# Nanobody swaps against a Nocardioides phosphatase-domain protein

The target was the tyrosine specific protein phosphatases domain-containing protein from Nocardioides.

Target sequence, possibly a single domain: MPLCADPWNEVVPGLFQGGHDVLSQSGSACVVGDEFDLVVSLATRPGYGPSEGVEHVVLRLADAAIDPATGARVDEVAGRVADAVGDGRRVLVRCSGGLNRSGLVVASALVRLGSTPDAAIGAVRAARGPWALTNPGFVAHLRA

Starting nanobody, numbered sequentially rather than by an antibody scheme: EVQLVESGGGLVQAGGSLRLSCVASGITSISPVMAWYRQPPGNERDWVATIIRDFTLYADSVKGRFTVSRDNAKNTLYLQMNSLEPEDTATYYCWDHKRKIWGQGTLVTVSS

Folding the sequences together gives this model.
Amino acid sequence: MPLCADPWNEVVPGLFQGGHDVLSQSGSACVVGDEFDLVVSLATRPGYGPSEGVEHVVLRLADAAIDPATGARVDEVAGRVADAVGDGRRVLVRCSGGLNRSGLVVASALVRLGSTPDAAIGAVRAARGPWALTNPGFVAHLRA
Amino acid sequence: EVQLVESGGGLVQAGGSLRLSCVASGITSISPVMAWYRQPPGNERDWVATIIRDFTLYADSVKGRFTVSRDNAKNTLYLQMNSLEPEDTATYYCWDHKRKIWGQGTLVTVSS
């Protein structure tokens, strides 16, 4: 699976998707300071921020099949993301690769903002590339 | 008290146009995320469009025919509806995502 060129991309105004790994190999490129008002980490890496004082929500997810309890937790976090965007805040949702897990939460937030699942998936892929949201269980969760 | 009031609905012939307005009162600034929904007679409320600041998303059924816009100075959300079809007949509602409030609705009837 190819690495993304950018540490994060804006999917819609105020909502960003990112990862810990980038094509450029700059070790500091994915480290987050205070660029965002809310950071959601679906995977964590020591030293990758955000800065103390930035609101940080951690929901560790596997890039694997999704059960109803995990789906409910994803939906809860997606609601918080959608509300933060609705409040005009800058939100980063990240995982390790910045493709599947972060894509699931970002797309779920867009659905809560009114989007159809397919339009949300398209927006994520337009921002992060064609390898985003290739996990079929995640796509099925969005369409449910 | 914050209120959303829709207006601009009415009876229109198929192929016609209408512009809906949603005026927000009791606030100093319009929410960054606003939406239009519609409820056809006897059916559930369906999503039409969302505006995130100046970025827009549309349901497939209205894409290319409807345009959502906002005027922050007037605390107003607009829906320009062109090439109307009888299937567009519904009560149209404005939604403020931050405040979690609906407008009271405005009826659009499209006759063939």

Every structure described here, and every gain, loss or tie in binding, was estimated by computation rather than measured.

## Ile52 to Met

The first mutant changed the binder's Ile52 to Met in CDR2, and computed binding went down sharply. Ile52 had rested against the target's Val12 and Pro13, whereas the mutant could not be placed on the target with confidence. Both side chains are hydrophobic, so this patch may suit a compact, branched residue better than a long, flexible one. The starting design remained the parent, the running best from which each mutant was made.

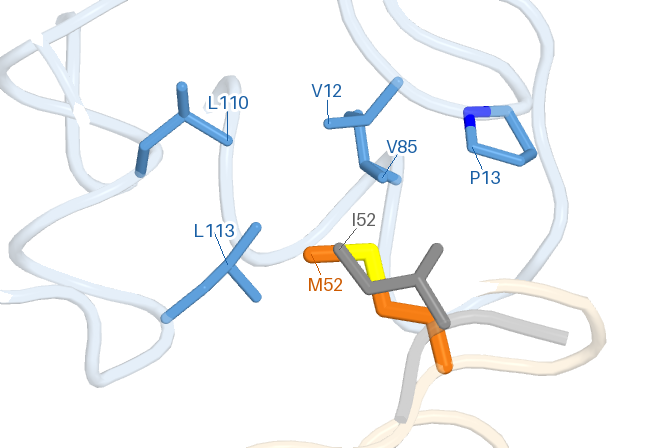
Ile52 to Met near the target's Val12, Pro13 and Leu113, with the old side chain gray, the new one orange and target residues blue. Dashes in these pictures mark polar contacts in a single prediction; a bond that most other predictions lack is treated as absent in the text.

## Pro32 to Ile and Phe55 to Asp

Swapping both Pro32 to Ile in CDR1 and Phe55 to Asp in CDR2 was strongly disfavored by the calculation. In the parent, Pro32 lay against the target's Gly86 and Gly88, and Phe55 covered its Val12 and Pro13. The mutant had no reliable binding geometry and was dropped. A carboxylate is a poor substitute for an aromatic ring on a nonpolar surface, but this mutant alone could not separate the two swaps.

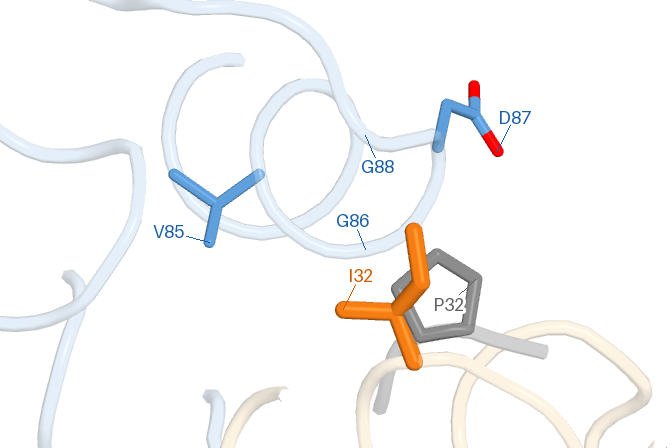
Pro32 to Ile beside the target's Val85, Gly86, Asp87 and Gly88.

## His97 to Tyr and Lys100 to Asn

With His97 to Tyr and Lys100 to Asn, both in CDR3, predicted affinity rose. His97 had hydrogen-bonded to the target's Asp83 and leaned on its Leu113. Tyr97 did the same while also reaching the target's Ala82 and Gly86. Asn100 gave up the salt bridge from Lys100 to Asp83 and found no lasting partner.

Elsewhere, the binder's Lys98 turned its contact with target Asp87 into a salt bridge, framework Trp47 reached target Ala119, and Pro32 eased away from target Gly88. The larger ring may have covered this helical surface better, although neither swap was tested alone. Both were carried forward in the new parent.

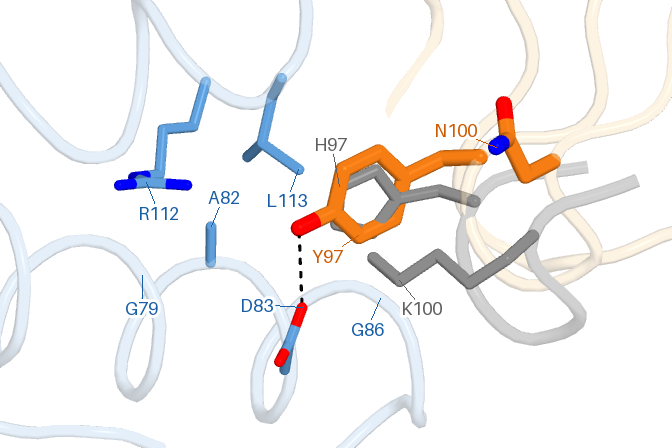
His97 to Tyr and Lys100 to Asn, with the target's Ala82, Asp83, Gly86 and Leu113.

## Leu57 to Ala

Changing Leu57 to Ala in CDR2 made predicted affinity fall steeply. Leu57 had only grazed the target's Val12, Leu110, Ser115 and Ala123, yet shortening it left no dependable model of the complex. Such light contacts do not readily explain so large a loss, though the leucine may have shielded a partly nonpolar patch from water. The parent kept Leu57.

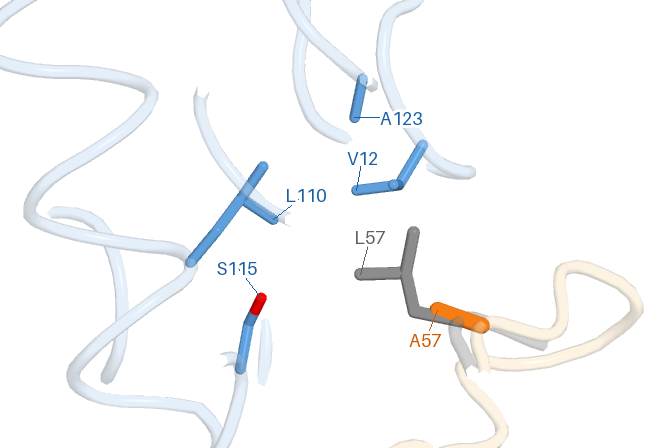
Leu57 to Ala, overlaid on the parent's pose, near the target's Val12, Leu110, Ser115 and Ala123.

## Leu57 to Arg

The swap of Leu57 to Arg was heavily disfavored by the calculation and was also discarded. Where leucine had brushed the target around Val12 and Leu110, no trustworthy contacts could be assigned to arginine. Since a small residue and a long, charged one both fared badly, the position appeared to prefer a medium-sized hydrophobic side chain.

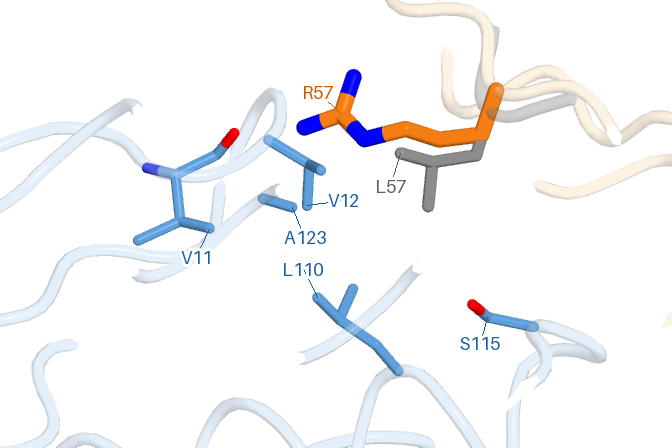
Leu57 to Arg, overlaid on the parent's pose, with the target's Val11, Val12, Leu110, Ser115 and Ala123.

## Ser29 to Phe

The next mutant took Ser29 to Phe in CDR1, and computed binding went up. Neither residue made a persistent contact with the target, so the contacts did not explain the gain. An effect on the loop's shape was one possibility. This mutant became the parent.

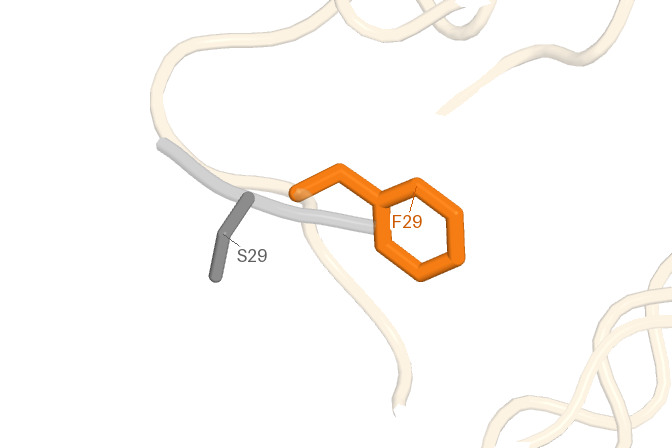
Ser29 to Phe, with no target residue near enough to be drawn.

## Tyr97 to Glu

Predicted affinity fell far below the parent's on changing Tyr97 to Glu. The tyrosine had sat against the target's Ala82 and Leu113 and hydrogen-bonded to its Asp83, while the mutant's placement was uncertain. Glutamate removed the ring and would bring a negative charge near Asp83, both plausible costs. Tyr97 was retained.

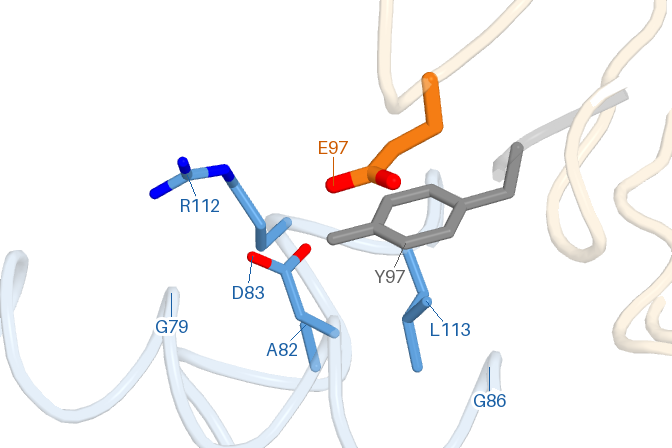
Tyr97 to Glu among the target's Ala82, Asp83, Arg112 and Leu113.

## Tyr97 to Asn

The calculation disfavored Tyr97 to Asn, though less severely than the glutamate swap. Asn97 merely skimmed the target's Gly86 and Leu113, without tyrosine's close packing or its hydrogen bond to Asp83. The salt bridge from binder Lys98 to target Asp87 also disappeared. A short polar side chain seemed unable to span this site, and the parent stood.

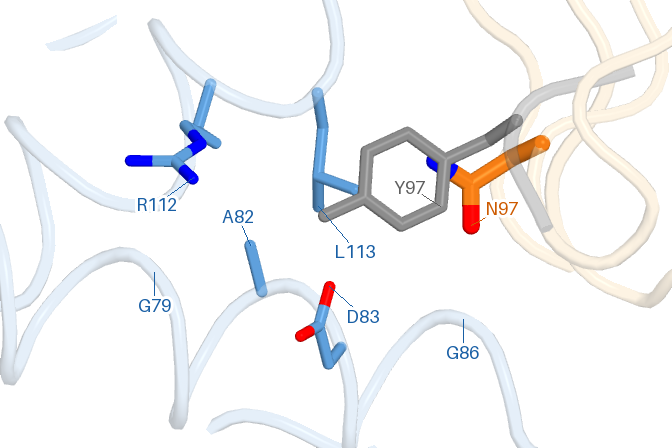
Tyr97 to Asn near the target's Ala82, Asp83, Gly86 and Leu113.

## Thr50 to Pro and Ile52 to Val

When Thr50 to Pro was combined with Ile52 to Val in CDR2, computed binding went down a long way. Thr50 had hydrogen-bonded to the backbone of target Leu113, and Ile52 had met target Val12 and Pro13, but no convincing complex emerged for the mutant. Proline cannot donate a hydrogen bond and restricts the backbone, while valine has less reach than isoleucine. Either or both could have been responsible, and neither was kept.

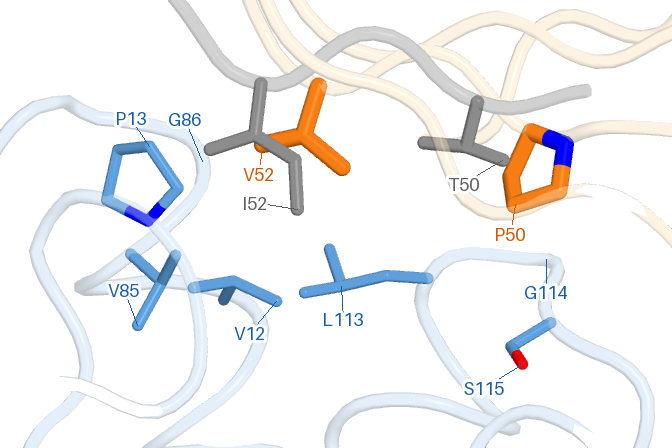
Thr50 to Pro and Ile52 to Val, with the target's Val12, Pro13, Leu113 and Gly114.

## Thr50 to Ser

With Thr50 to Ser, predicted affinity fell. Serine preserved the hydrogen bond to the backbone of target Leu113, but its neighbors shifted. The binder's Ile52 left target Val12 and Pro13 for Leu113, and its Arg53 settled against target Gly88. Threonine's methyl group may therefore have helped hold CDR2 in position. The parent was unchanged.

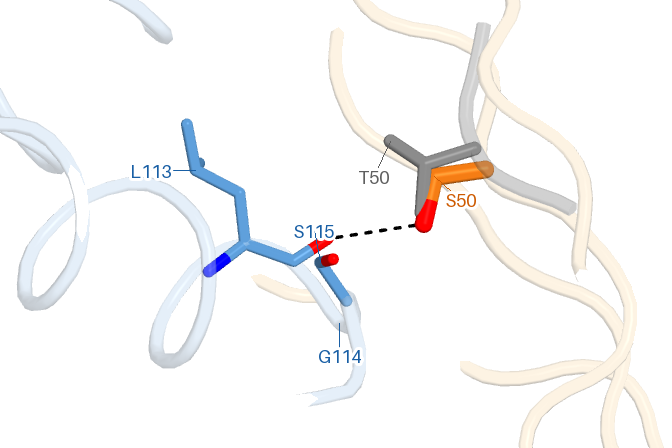
Thr50 to Ser beside the target's Leu113, Gly114 and Ser115.

## Pro32 to Ile

Made on its own, Pro32 to Ile was favored by the calculation and gave the new parent. Proline had by now only faint contact with the target's Gly86 and Gly88. Isoleucine's touch was also light but extended to Val85 and Asp87, and the binder's Thr50 gained packing against target Leu113, suggesting a closer overall fit. This pointed to Phe55 to Asp as the likely liability in the earlier double mutant, although the parent had changed since then.

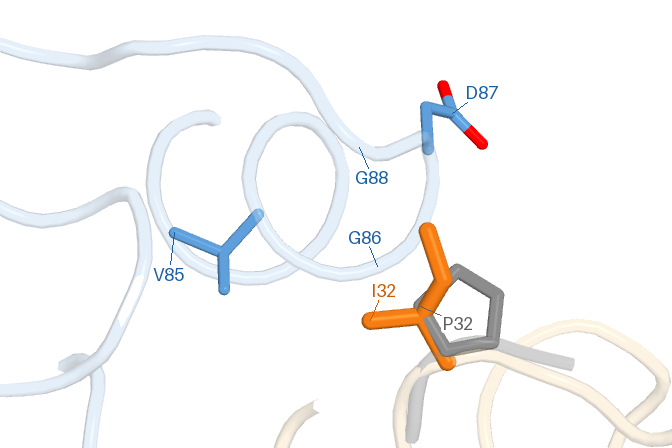
Pro32 to Ile along the target stretch from Val85 to Gly88.

## Phe55 to Tyr

Swapping Phe55 to Tyr left computed binding about level. Either ring lay against the target's Val12 and Pro13, and the added hydroxyl found no new partner. The aromatic surface appeared to be what mattered, and the parent kept Phe55.

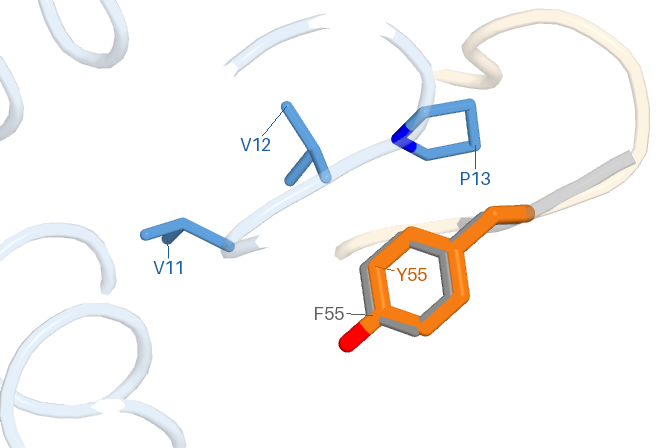
Phe55 to Tyr next to the target's Val11, Val12 and Pro13.

## Tyr97 to Ala

The Tyr97 to Ala mutant showed a large fall in predicted affinity and was set aside. In this parent, tyrosine nestled against the target's Ala82, Arg112 and Leu113 and hydrogen-bonded to Asp83, whereas alanine held no stable contact. In CDR2, Thr50 also lost its packing with target Leu113, as did Leu57 with target Val12. The ring thus seemed to steady the interface beyond its own site.

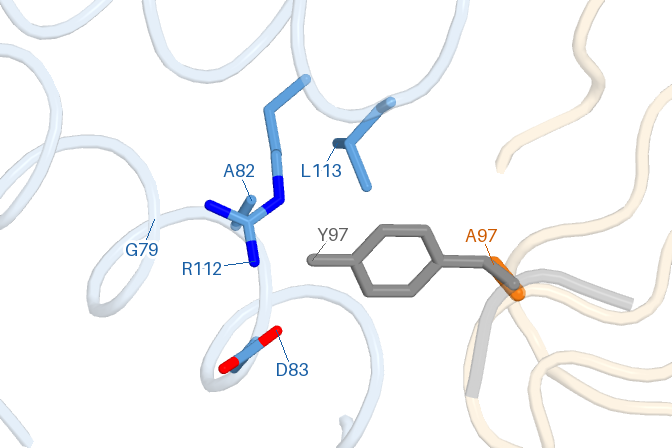
Tyr97 to Ala with the target's Ala82, Asp83, Arg112 and Leu113.

## Thr50 to Asn

On changing Thr50 to Asn, computed binding went down steeply. Asparagine still hydrogen-bonded to the backbone of target Leu113, but its packing moved from that residue to Gly114. The binder's Ile52 lost target Pro13, and its Leu57 lost target Val12. As with serine, keeping the hydrogen bond was not enough, probably because threonine's shape supported the neighboring hydrophobic contacts. Thr50 stayed.

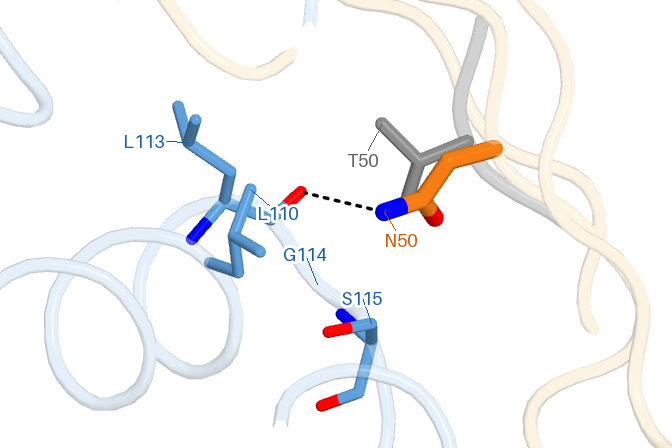
Thr50 to Asn near the target's Leu110, Leu113, Gly114 and Ser115.

## Lys98 to Arg

The swap of Lys98 to Arg in CDR3 left predicted affinity essentially unchanged. Arginine maintained the salt bridge with the target's Asp87 and added packing against Asp83 and Asp87. The shared positive charge seemed to count for more than the extra contact, and the parent kept Lys98.

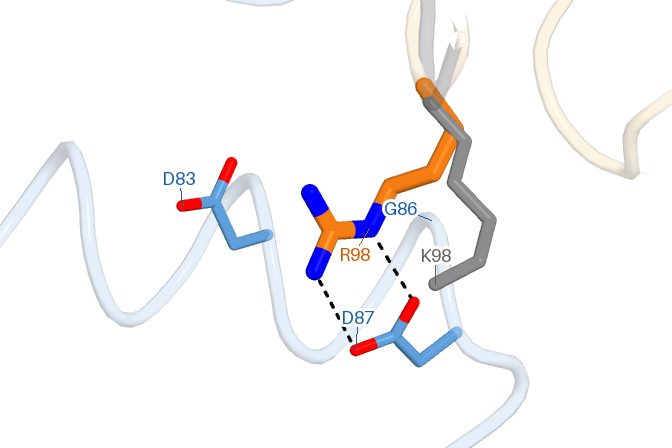
Lys98 to Arg beside the target's Asp83, Gly86 and Asp87.

## The final design and what the target wants

The best design carried Ser29 to Phe, Pro32 to Ile, His97 to Tyr and Lys100 to Asn. Its predicted affinity was far above that of the starting nanobody, and its interface was modelled with confidence.

Final sequence: EVQLVESGGGLVQAGGSLRLSCVASGITFISIVMAWYRQPPGNERDWVATIIRDFTLYADSVKGRFTVSRDNAKNTLYLQMNSLEPEDTATYYCWDYKRNIWGQGTLVTVSS

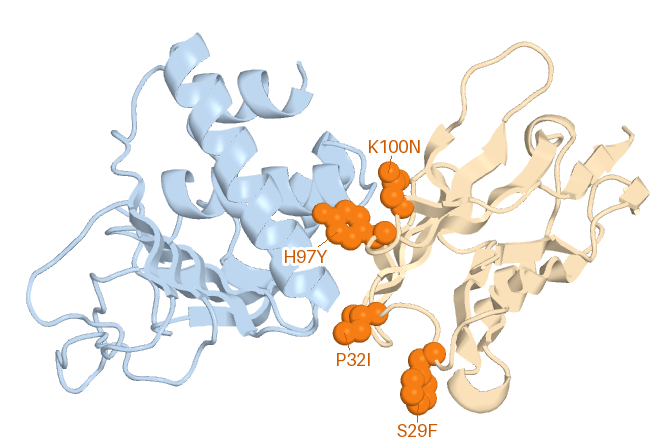
The whole final complex, with the target pale blue, the binder pale orange and the side chains that differ from the start as orange spheres.

In CDR3, the predictions favored tyrosine at position 97, where a ring could bridge the target's Ala82, Arg112 and Leu113 while the residue hydrogen-bonded to Asp83. At 98, lysine and arginine paired about equally well with target Asp87.

In CDR2, they favored hydrophobic cover for the target's Val12 and Pro13 patch: isoleucine at 52, phenylalanine or tyrosine at 55, and leucine at 57. Position 50 did best with threonine, which both hydrogen-bonded to and pressed against target Leu113. The binder's Val33, Trp47 and Arg53 also carried the interface, with Trp47 bonding to the backbone of target Gly114, but none was varied. In CDR1, Ile32 and Phe29 were favored despite little or no direct contact.

The predictions argued against small or acidic residues at 97, alanine or arginine at 57, methionine at 52 and probably aspartate at 55. They also disfavored serine and asparagine at 50, which kept the hydrogen bond but disturbed the packing around it.